Q: The target is pyruvate formate-lyase-activating enzyme: MASPDRPLGGWNTAARKASGLRAVRPSIQGWVHSSEIGGAVDGPGIRYVLFLSGCMLRCRYCHNPDTWHMHHGKPTSSKAVLADLARYAKFLIHAKGGLTLSGGEPLVQPDFTHAILRGAKEMGLHTALDTAGFLGLHADDYLLADVDLVLLDIKAFSEETYRDLTGVALQPTLDFAERLARMGKPVWLRYVLVPGLTDKFDEIEGLAAFAAKLGNVERVDILPFHKLGEFKWAAEGIPYTLADTPPPTPELAERVRETFRAHGLLAV

The starting nanobody is: QLQLVESGGGLVQAGGSMRLSCAASRNIINYSMGWHRQAPGKQRELVAKILEKFIFYADSVKGRFTISRDNTKNTVYLQMNSLKVEDTAVYYCAAFDLDIGLRYWGQGTQVTVSS

Here is the predicted structure of the unmutated complex.
């Protein structure tokens, strides 16, 4: 019964069994936006997707600006989240799915995030962490040991474009990506393609070269921009600066996928 | 459950060659297959990876190591040439299931390069 990600023994199997004792995991208070059972857009198989409140990024294409302020979420204990997840655990395992931690940015709440990941692993569930990586230093090695797959958003590949798009610096995300690579942690890279903003091919070429050198990027998802979340911006009273931006053409999206493929990456 | 069994490790003199093999218990066509290594006192690092026609090599081994696969034998290989003392490590075969998003590890095989 060895962990798939820990062949030399590890925290969650050999060391725990050798000790003969298990620490009682404390219930951690956190802020939850919502949860849903969904298809395979947020990781492999059928996912229980937990959307946590709180995000430091102010992405111009954000679909969930109602997750920006942590305390606009519902105060919820990790015990309550895990009780709800447990109701679906057998179904998720049968459907070859698992838990995806998402939201705004789950690393705004690292202890809450980790408590949920740990509990999901104890249920035998696959775990995915959906993150922009800006707060990568909040994900310590113990937290990452409970993550089977990181869904990493690299939203642009220049400091200028990244700051314009997100309001924060790019370099912390790149540092996190390189750390994940050194650990051999599997990554699905996600890139939202926005005409006029993230369709600059010199930057896309740079990102593809960067991702290829990491070695741990197992898939690249090119996600066409869409305005399905625009109504939430109006409800929050926030100007939506991409109102007149069209979705990318299928031809543009495919050209971007081919750019990644030319660097030896699986792009879909 | 996918099982991975490494073979081919052992002692070799610097400048020499060695081929590692990794036999999988089932069809590996939908897997990203790779070799990792862990030297004493160091973190495990990715050495080489193969997915269909897409191949990755770490900078430290590029030009000296070649990864290949034989899908009819469900086997992945690592040909290691021009070996250096710093290549001394336990080498692990790894597989990532593209459909279910899980990684599997072999038990590892020791490679020791003597000066």
């Amino acid at each position: 019964m060895a962990s798939p990600d820990r062949p030399l023994g590890g925290w969650n199997t050999a060391a725990r069994k050798a000790s003969g004792l298990r620490a009682v995991r404390p219930s951690i208070q956190g802020w939850v936006h919502s949860s849903e059972i969904g298809g395979a857009v947020d990781g492999p198989g059928i996912r229980y997707v937990l959307f946590l409140s709180g995000c430091m990024l102010r992405c111009r294409y954000c679909h969930n600006p109602d997750t920006w302020h942590m305390h606009h979420g519902k105060p919820t204990s990790s015990k309550a989240v895990l009780a709800d997840l447990a109701r679906y655990a057998k179904f998720l395992i049968h459907a070859k799915g698992g838990l995806t931690l998402s939201g705004g940015e789950p690393l705004v709440q690292p202890d809450f995030t980790h408590a949920i990941l740990r509990g999901a692993k104890e249920m035998g569930l696959h775990t995915a962490l959906d993150t922009a990586g800006f707060l990568g230093l909040h994900a310590d090695d113990y937290l990452l040991a409970d993550v089977d797959l990181v869904l990493l958003d690299i939203k642009a590949f220049s400091e200028e474009t990244y700051r314009d798009l997100t309001g924060v610096a790019l370099q912390p995300t790149l540092d996190f990506a390189e750390r994940l690579a050194r650990m051999g942690k599997p990554v699905w890279l996600r890139y939202v393609l926005v005409p006029g903003l993230t369709d600059k091919f010199d930057e896309i070429e740079g990102l593809a070269a960067f991702a290829a050198k990491l070695g741990n990027v197992e898939r690249v998802d090119i996600l066409p921009f869409h305005k399905l979340g625009e109504f939430k911006w109006a409800a929050e009273g926030i100007p939506y600066t991409l109102a007149d931006t069209p979705p990318p053409t299928p031809e543009l999206a495919e050209r971007v996928r081919e750019t990644f493929r030319a660097h030896g990456l699986l792009a879909v | 459950q996918l099982q991975l069994v490494e073979s081919g490790g052992g002692l070799v003199q610097a400048g020499g060659s060695m081929r590692l093999s990794c036999a999988a218990s089932r069809n590996i066509i939908n897997y990203s297959m790779g070799w990792h290594r862990q030297a004493p006192g160091k973190q495990r690092e990715l050495v080489a990876k193969i997915l269909e026609k897409f191949i990755f090599y770490a900078d430290s081994v590029k030009g000296r190591f070649t990864i290949s696969r034989d899908n009819t034998k469900n086997t992945v290989y690592l040909q290691m040439n021009s070996l250096k003392v710093e290549d001394t490590a336990v080498y692990y075969c790894a597989a990532f299931d593209l459909d279910i998003g899980l990684r599997y590890w072999g038990q590892g095989t020791q490679v020791t390069v003597s000066s």

A: All structures and binding effects here are predictions, not measurements, and may be mistaken.

Q: Numbering each chain sequentially, what does p.Leu51Val + p.Phe56Tyr do in the binder's CDR2?

A: Leu51 rests against target Leu266, and Phe56 against target Lys213, Leu214 and Gly215. Predicted binding is greatly improved, making this variant the incumbent. Val51 keeps its partner, Tyr56 shifts to target Ala212, and binder Phe54 now also reaches Leu266. The loop probably seats better, though neither substitution can be credited alone.

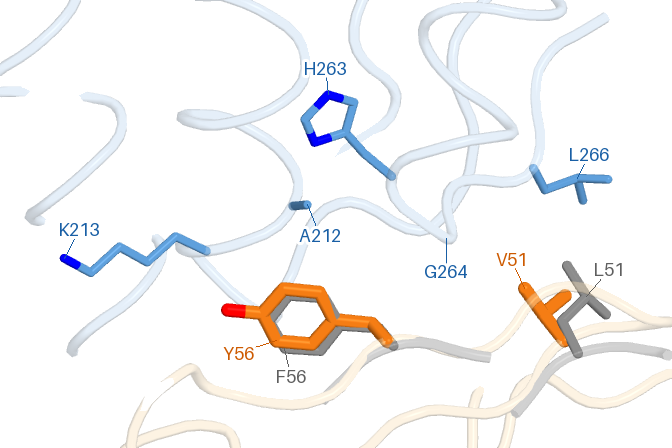
Substitutions p.Leu51Val + p.Phe56Tyr are overlaid on the new pose near target Ala212 and Leu266, with old side chains gray, new ones orange and target residues blue. These views use one predicted model apiece and draw its polar contacts as dashes; some don't hold up in repeat predictions, and the text doesn't count them.

Q: What about p.Phe54Asp + p.Phe96Tyr?

A: Phe54 lies against target Arg261, Gly264 and Leu266, while Phe96, in CDR3, meets target Leu149, Pro186 and Glu218. Predicted binding is sharply reduced. No reliable pose emerges, but added charge or polarity may suit these partly nonpolar patches poorly.

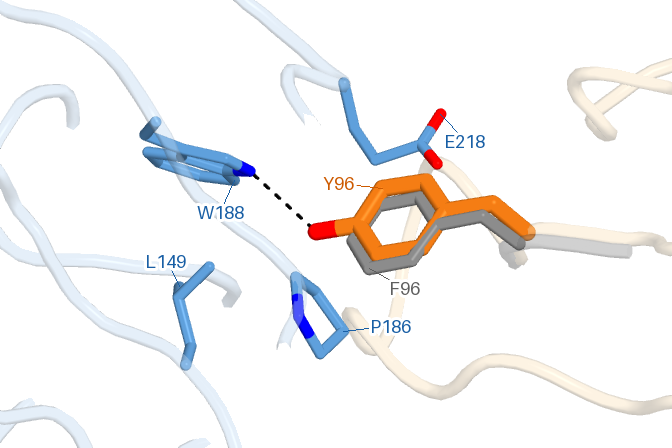
Substitution p.Phe96Tyr appears beside target Leu149, Pro186 and Glu218.

Q: And p.Asp99Asn + p.Arg103Ser in CDR3?

A: Asp99 grazes target Pro44. Arg103 forms a salt bridge with target Glu218, hydrogen-bonds to the Gly184 backbone and leans on Pro186. This round leaves predicted binding greatly reduced, with no dependable pose. Serine lacks arginine's reach and charge, making it the likelier cause.

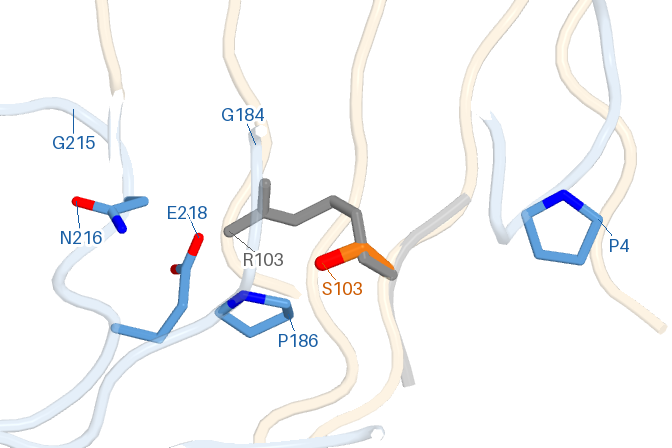
Substitution p.Arg103Ser is overlaid on the incumbent's pose near target Gly184, Pro186 and Glu218.

Q: How does p.Ser32Thr + p.Tyr104Thr fare?

A: Ser32, in CDR1, hydrogen-bonds to target Glu218; Tyr104, in CDR3, has no lasting target contact. Predicted binding is reduced. Thr32 keeps the bond and Thr104 stays unengaged, but binder Lys49 loses its salt bridge to Glu218, and binder Phe96 loses target Leu149. Either substitution may disturb its neighbors.

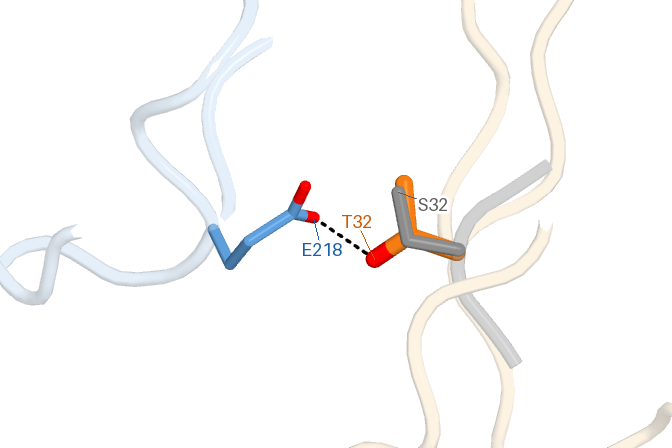
Substitution p.Ser32Thr is shown with target Glu218.

Q: What comes of p.Ile100Arg + p.Gly101Leu?

A: In CDR3, Ile100 brushes target Pro44 and His126, and the backbone of binder Gly101 hydrogen-bonds to that histidine. Predicted binding is much reduced. The pose is uncertain, though larger side chains could obstruct this close approach.

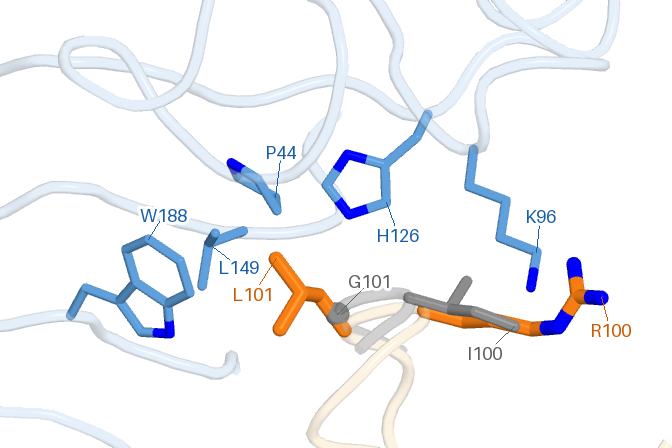
Substitutions p.Ile100Arg + p.Gly101Leu appear near target Pro44, Lys96 and His126.

Q: What happens with p.Tyr56Asp + p.Phe96Tyr?

A: Tyr56 touches target Ala212, and Phe96 the target's Leu149, Pro186 and Glu218. The pair greatly reduces predicted binding and yields no trustworthy pose. Both rounds containing Tyr96 fare badly, casting suspicion on its hydroxyl, but each also introduces an aspartate.

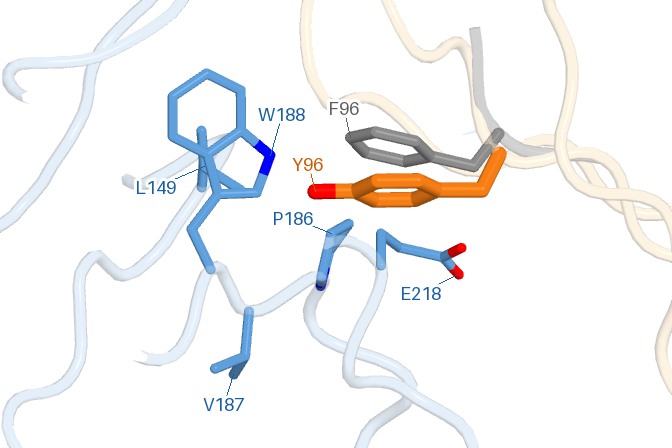
Substitution p.Phe96Tyr is overlaid on the incumbent's pose near target Leu149, Pro186 and Trp188.

Q: And p.Tyr56Gln + p.Ile100Asn?

A: Tyr56 sits on target Ala212, while Ile100 skims target Pro44 and His126. Predicted binding is strongly reduced. Gln56 hydrogen-bonds to the Ala212 backbone and meets target Gly264, Asn100 makes only glancing contacts, and binder Leu102 loses target Asp148. The new bond apparently cannot compensate for replacing two largely nonpolar side chains.

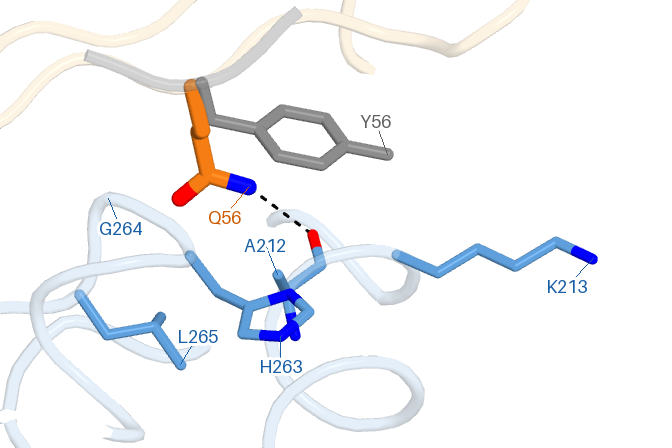
Substitution p.Tyr56Gln is drawn with target Ala212 and Gly264.

Q: What does p.Phe96Ile + p.Gly101Ala do?

A: Phe96 covers the target patch around Pro186, and Gly101 bonds to target His126. Predicted binding is greatly reduced, and the binder cannot be placed reliably. The flat ring, glycine's backbone freedom, or both may matter.

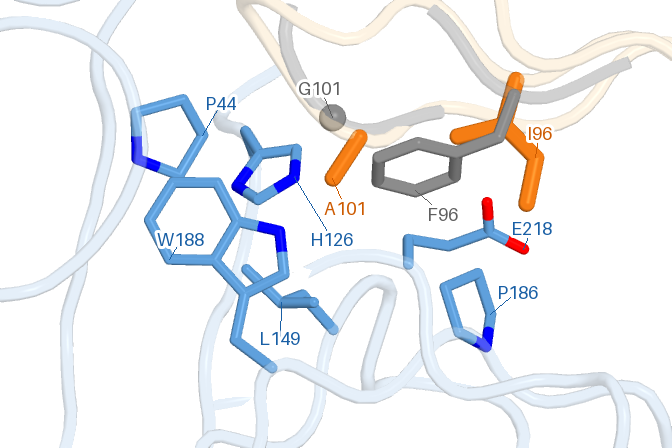
Substitutions p.Phe96Ile + p.Gly101Ala appear with target His126, Leu149 and Pro186.

Q: How about p.Tyr56Gln + p.Phe96Arg?

A: The existing rings contact target Ala212 and the Pro186 patch, respectively. Replacing them sharply reduces predicted binding, leaving the pose unresolved. Arginine could in principle pair with target Glu218, but may fit poorly beside nonpolar Leu149. Gln56 could also contribute.

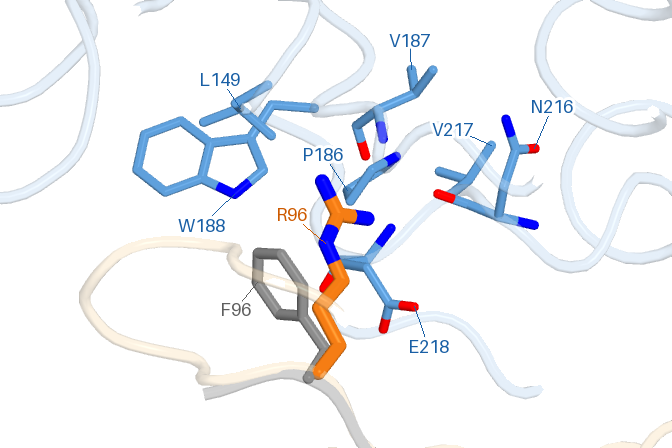
Substitution p.Phe96Arg is overlaid on the incumbent's pose near target Leu149, Pro186 and Glu218.

Q: What follows from p.Val51Thr + p.Leu102Arg?

A: Val51 contacts target Leu266, and Leu102 lies against target His126 and Asp148. Predicted binding is heavily reduced. Without a credible pose, the reason is tentative: both sites may prefer nonpolar packing, despite the nearby acid.

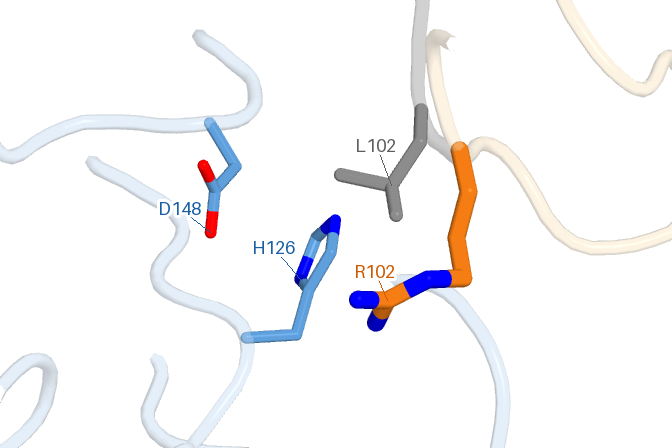
Substitution p.Leu102Arg is shown beside target His126 and Asp148.

Q: And p.Phe54Val + p.Leu98Phe?

A: Phe54 meets target Arg261, Gly264 and Leu266, sharing that leucine with CDR3's Leu98. Predicted binding is essentially unchanged, so the incumbent stays. Val54 trades target Leu266 for Leu265, and Phe98 spans target Glu218, Arg219 and Leu266. Binder Tyr56 and Phe96 gain target Gly264 and Trp188, respectively. These additions may merely offset the lost ring at 54.

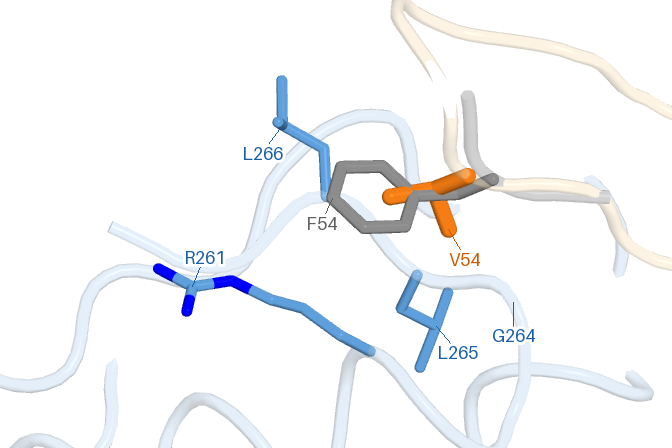
Substitution p.Phe54Val appears with target Arg261, Gly264, Leu265 and Leu266.

Q: How does p.Phe54Met + p.Ile100Val compare?

A: Phe54 has those same partners, and Ile100 only grazes target Pro44 and His126. Predicted binding is improved, and both substitutions enter the incumbent. Met54 adds target Leu265 while retaining the other contacts, and Val100 gains a backbone hydrogen bond to His126. A smaller residue may let CDR3 settle closer.

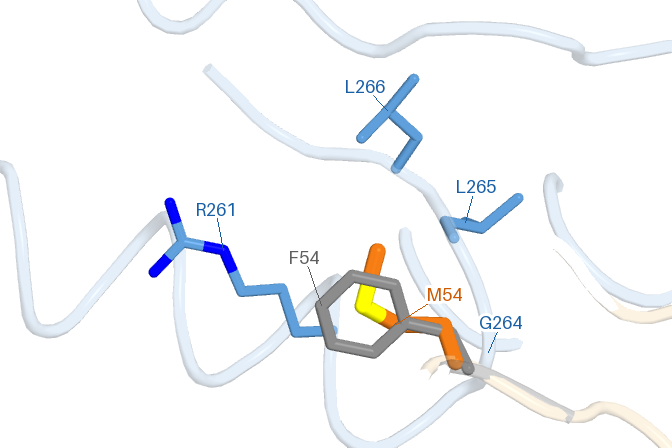
Substitution p.Phe54Met is drawn against target Arg261, Gly264, Leu265 and Leu266.

Q: What about p.Met54Tyr + p.Val100Ala?

A: Met54 covers target Arg261 and Gly264 through Leu266, while Val100 bonds to target His126. The pair improves predicted binding and is carried forward. Tyr54 and Ala100 keep the same partners, so contacts alone do not explain the gain. Broader packing at 54 or less crowding at 100 is plausible.

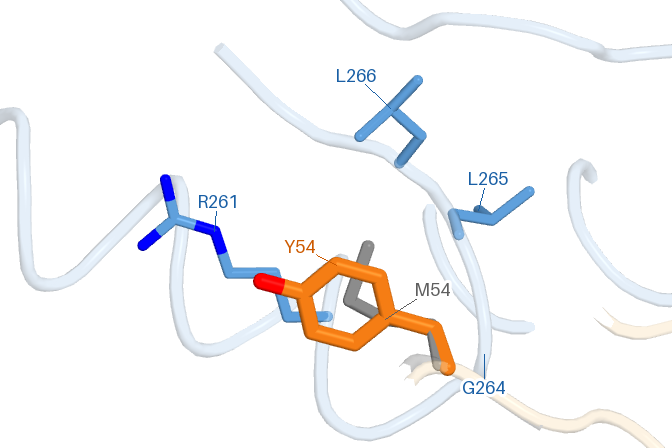
Substitution p.Met54Tyr is shown with target Arg261, Gly264, Leu265 and Leu266.

Q: What does p.Gly101Arg + p.Leu102Ile give?

A: Gly101 bonds to target His126, and Leu102 touches that histidine and target Asp148. Predicted binding is greatly reduced. The binder adopts another pose, with Ile102 on target Leu228. Arg101 forms salt bridges with target Asp42 and Asp130 and contacts target Phe51 and Ser102, but lies near the target's like-charged Arg190. The original site probably cannot accommodate arginine.

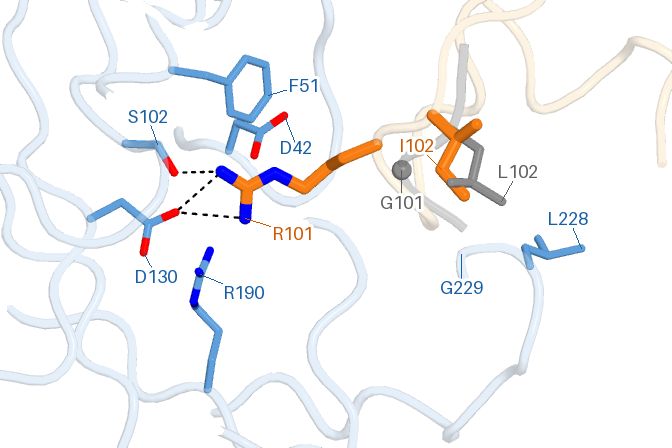
Substitutions p.Gly101Arg + p.Leu102Ile are overlaid on the new pose near target Asp42, Asp130, Arg190 and Leu228.

Q: And p.Leu98Val + p.Arg103Tyr?

A: Leu98 now lightly touches target Glu218 and Leu266; Arg103 rests on target Pro186 and pairs with Glu218's charge. Here predicted binding is reduced. Val98 brushes target Pro44 and Trp188, while Tyr103 preserves the packing but replaces the salt bridge with a hydrogen bond. This suggests that the positive charge matters.

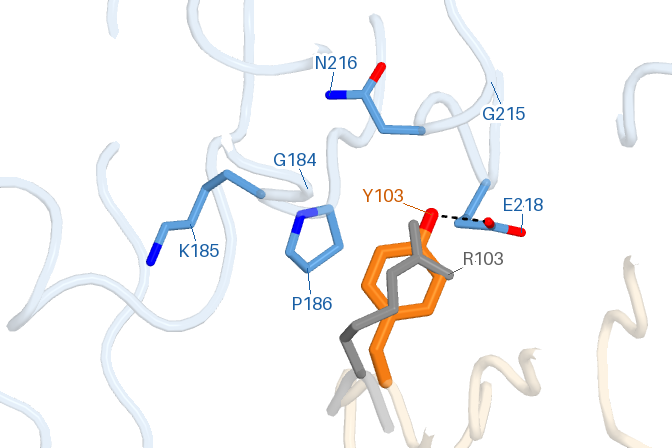
Substitution p.Arg103Tyr appears beside target Pro186 and Glu218.

Q: How does p.Tyr54Phe + p.Ala100Met fare?

A: Tyr54 spans target Arg261 and Gly264 through Leu266, and Ala100 has the backbone bond to target His126. Predicted binding is reduced. Phe54 loses target Leu265, and Met100 gives up its bond while reaching target Lys96. Either loss could be responsible.

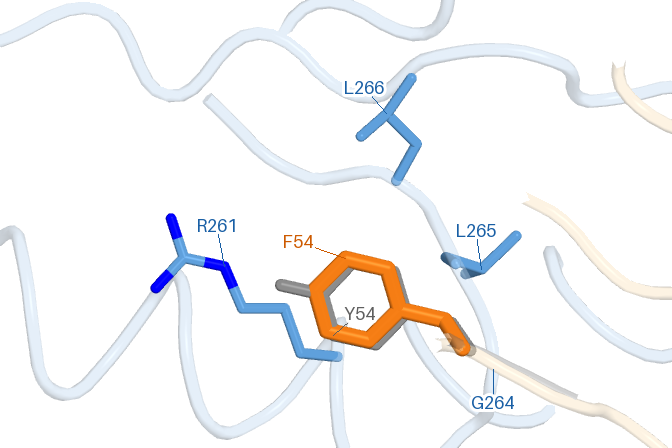
Substitution p.Tyr54Phe is drawn with target Arg261, Gly264, Leu265 and Leu266.

Q: Which design ranks highest overall?

A: The incumbent carrying p.Leu51Val + p.Phe54Tyr + p.Phe56Tyr + p.Ile100Ala has a confidently modelled interface and greatly improved predicted binding over the start. Its sequence is: QLQLVESGGGLVQAGGSMRLSCAASRNIINYSMGWHRQAPGKQRELVAKIVEKYIYYADSVKGRFTISRDNTKNTVYLQMNSLKVEDTAVYYCAAFDLDAGLRYWGQGTQVTVSS

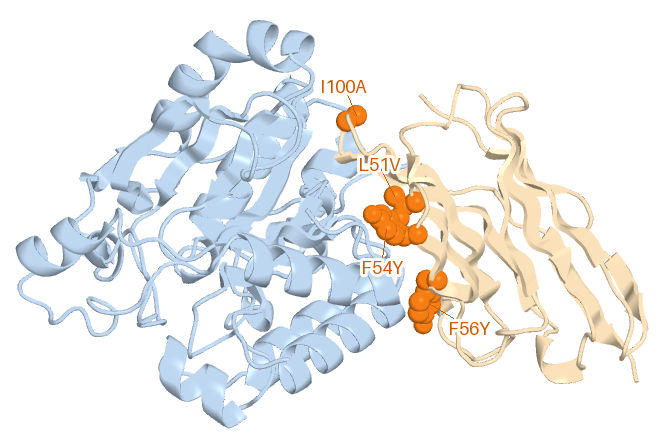
The whole complex shows the target in pale blue, the binder in pale orange and side chains differing from the start as orange spheres.

Q: What does this target want from a binder?

A: Around target Glu218, the predictions favor binder Ser32 for hydrogen bonding, Lys49 and Arg103 for positive charge, and Phe96 for packing that extends to target Leu149 and Pro186. At target His126, they favor small binder residues that bond through the backbone, Ala100 and Gly101, beside nonpolar Leu102. In CDR2, they favor Val51 and Tyr54 against the target loop around Leu266, and Tyr56 against the target helix at Ala212 and Lys213.

They disfavor replacing binder Phe96, enlarging Gly101, removing the charge at 103, adding charge at 54, 56 or 102, and placing long or polar side chains at 100. Because every round pairs substitutions, each single-position preference remains an inference.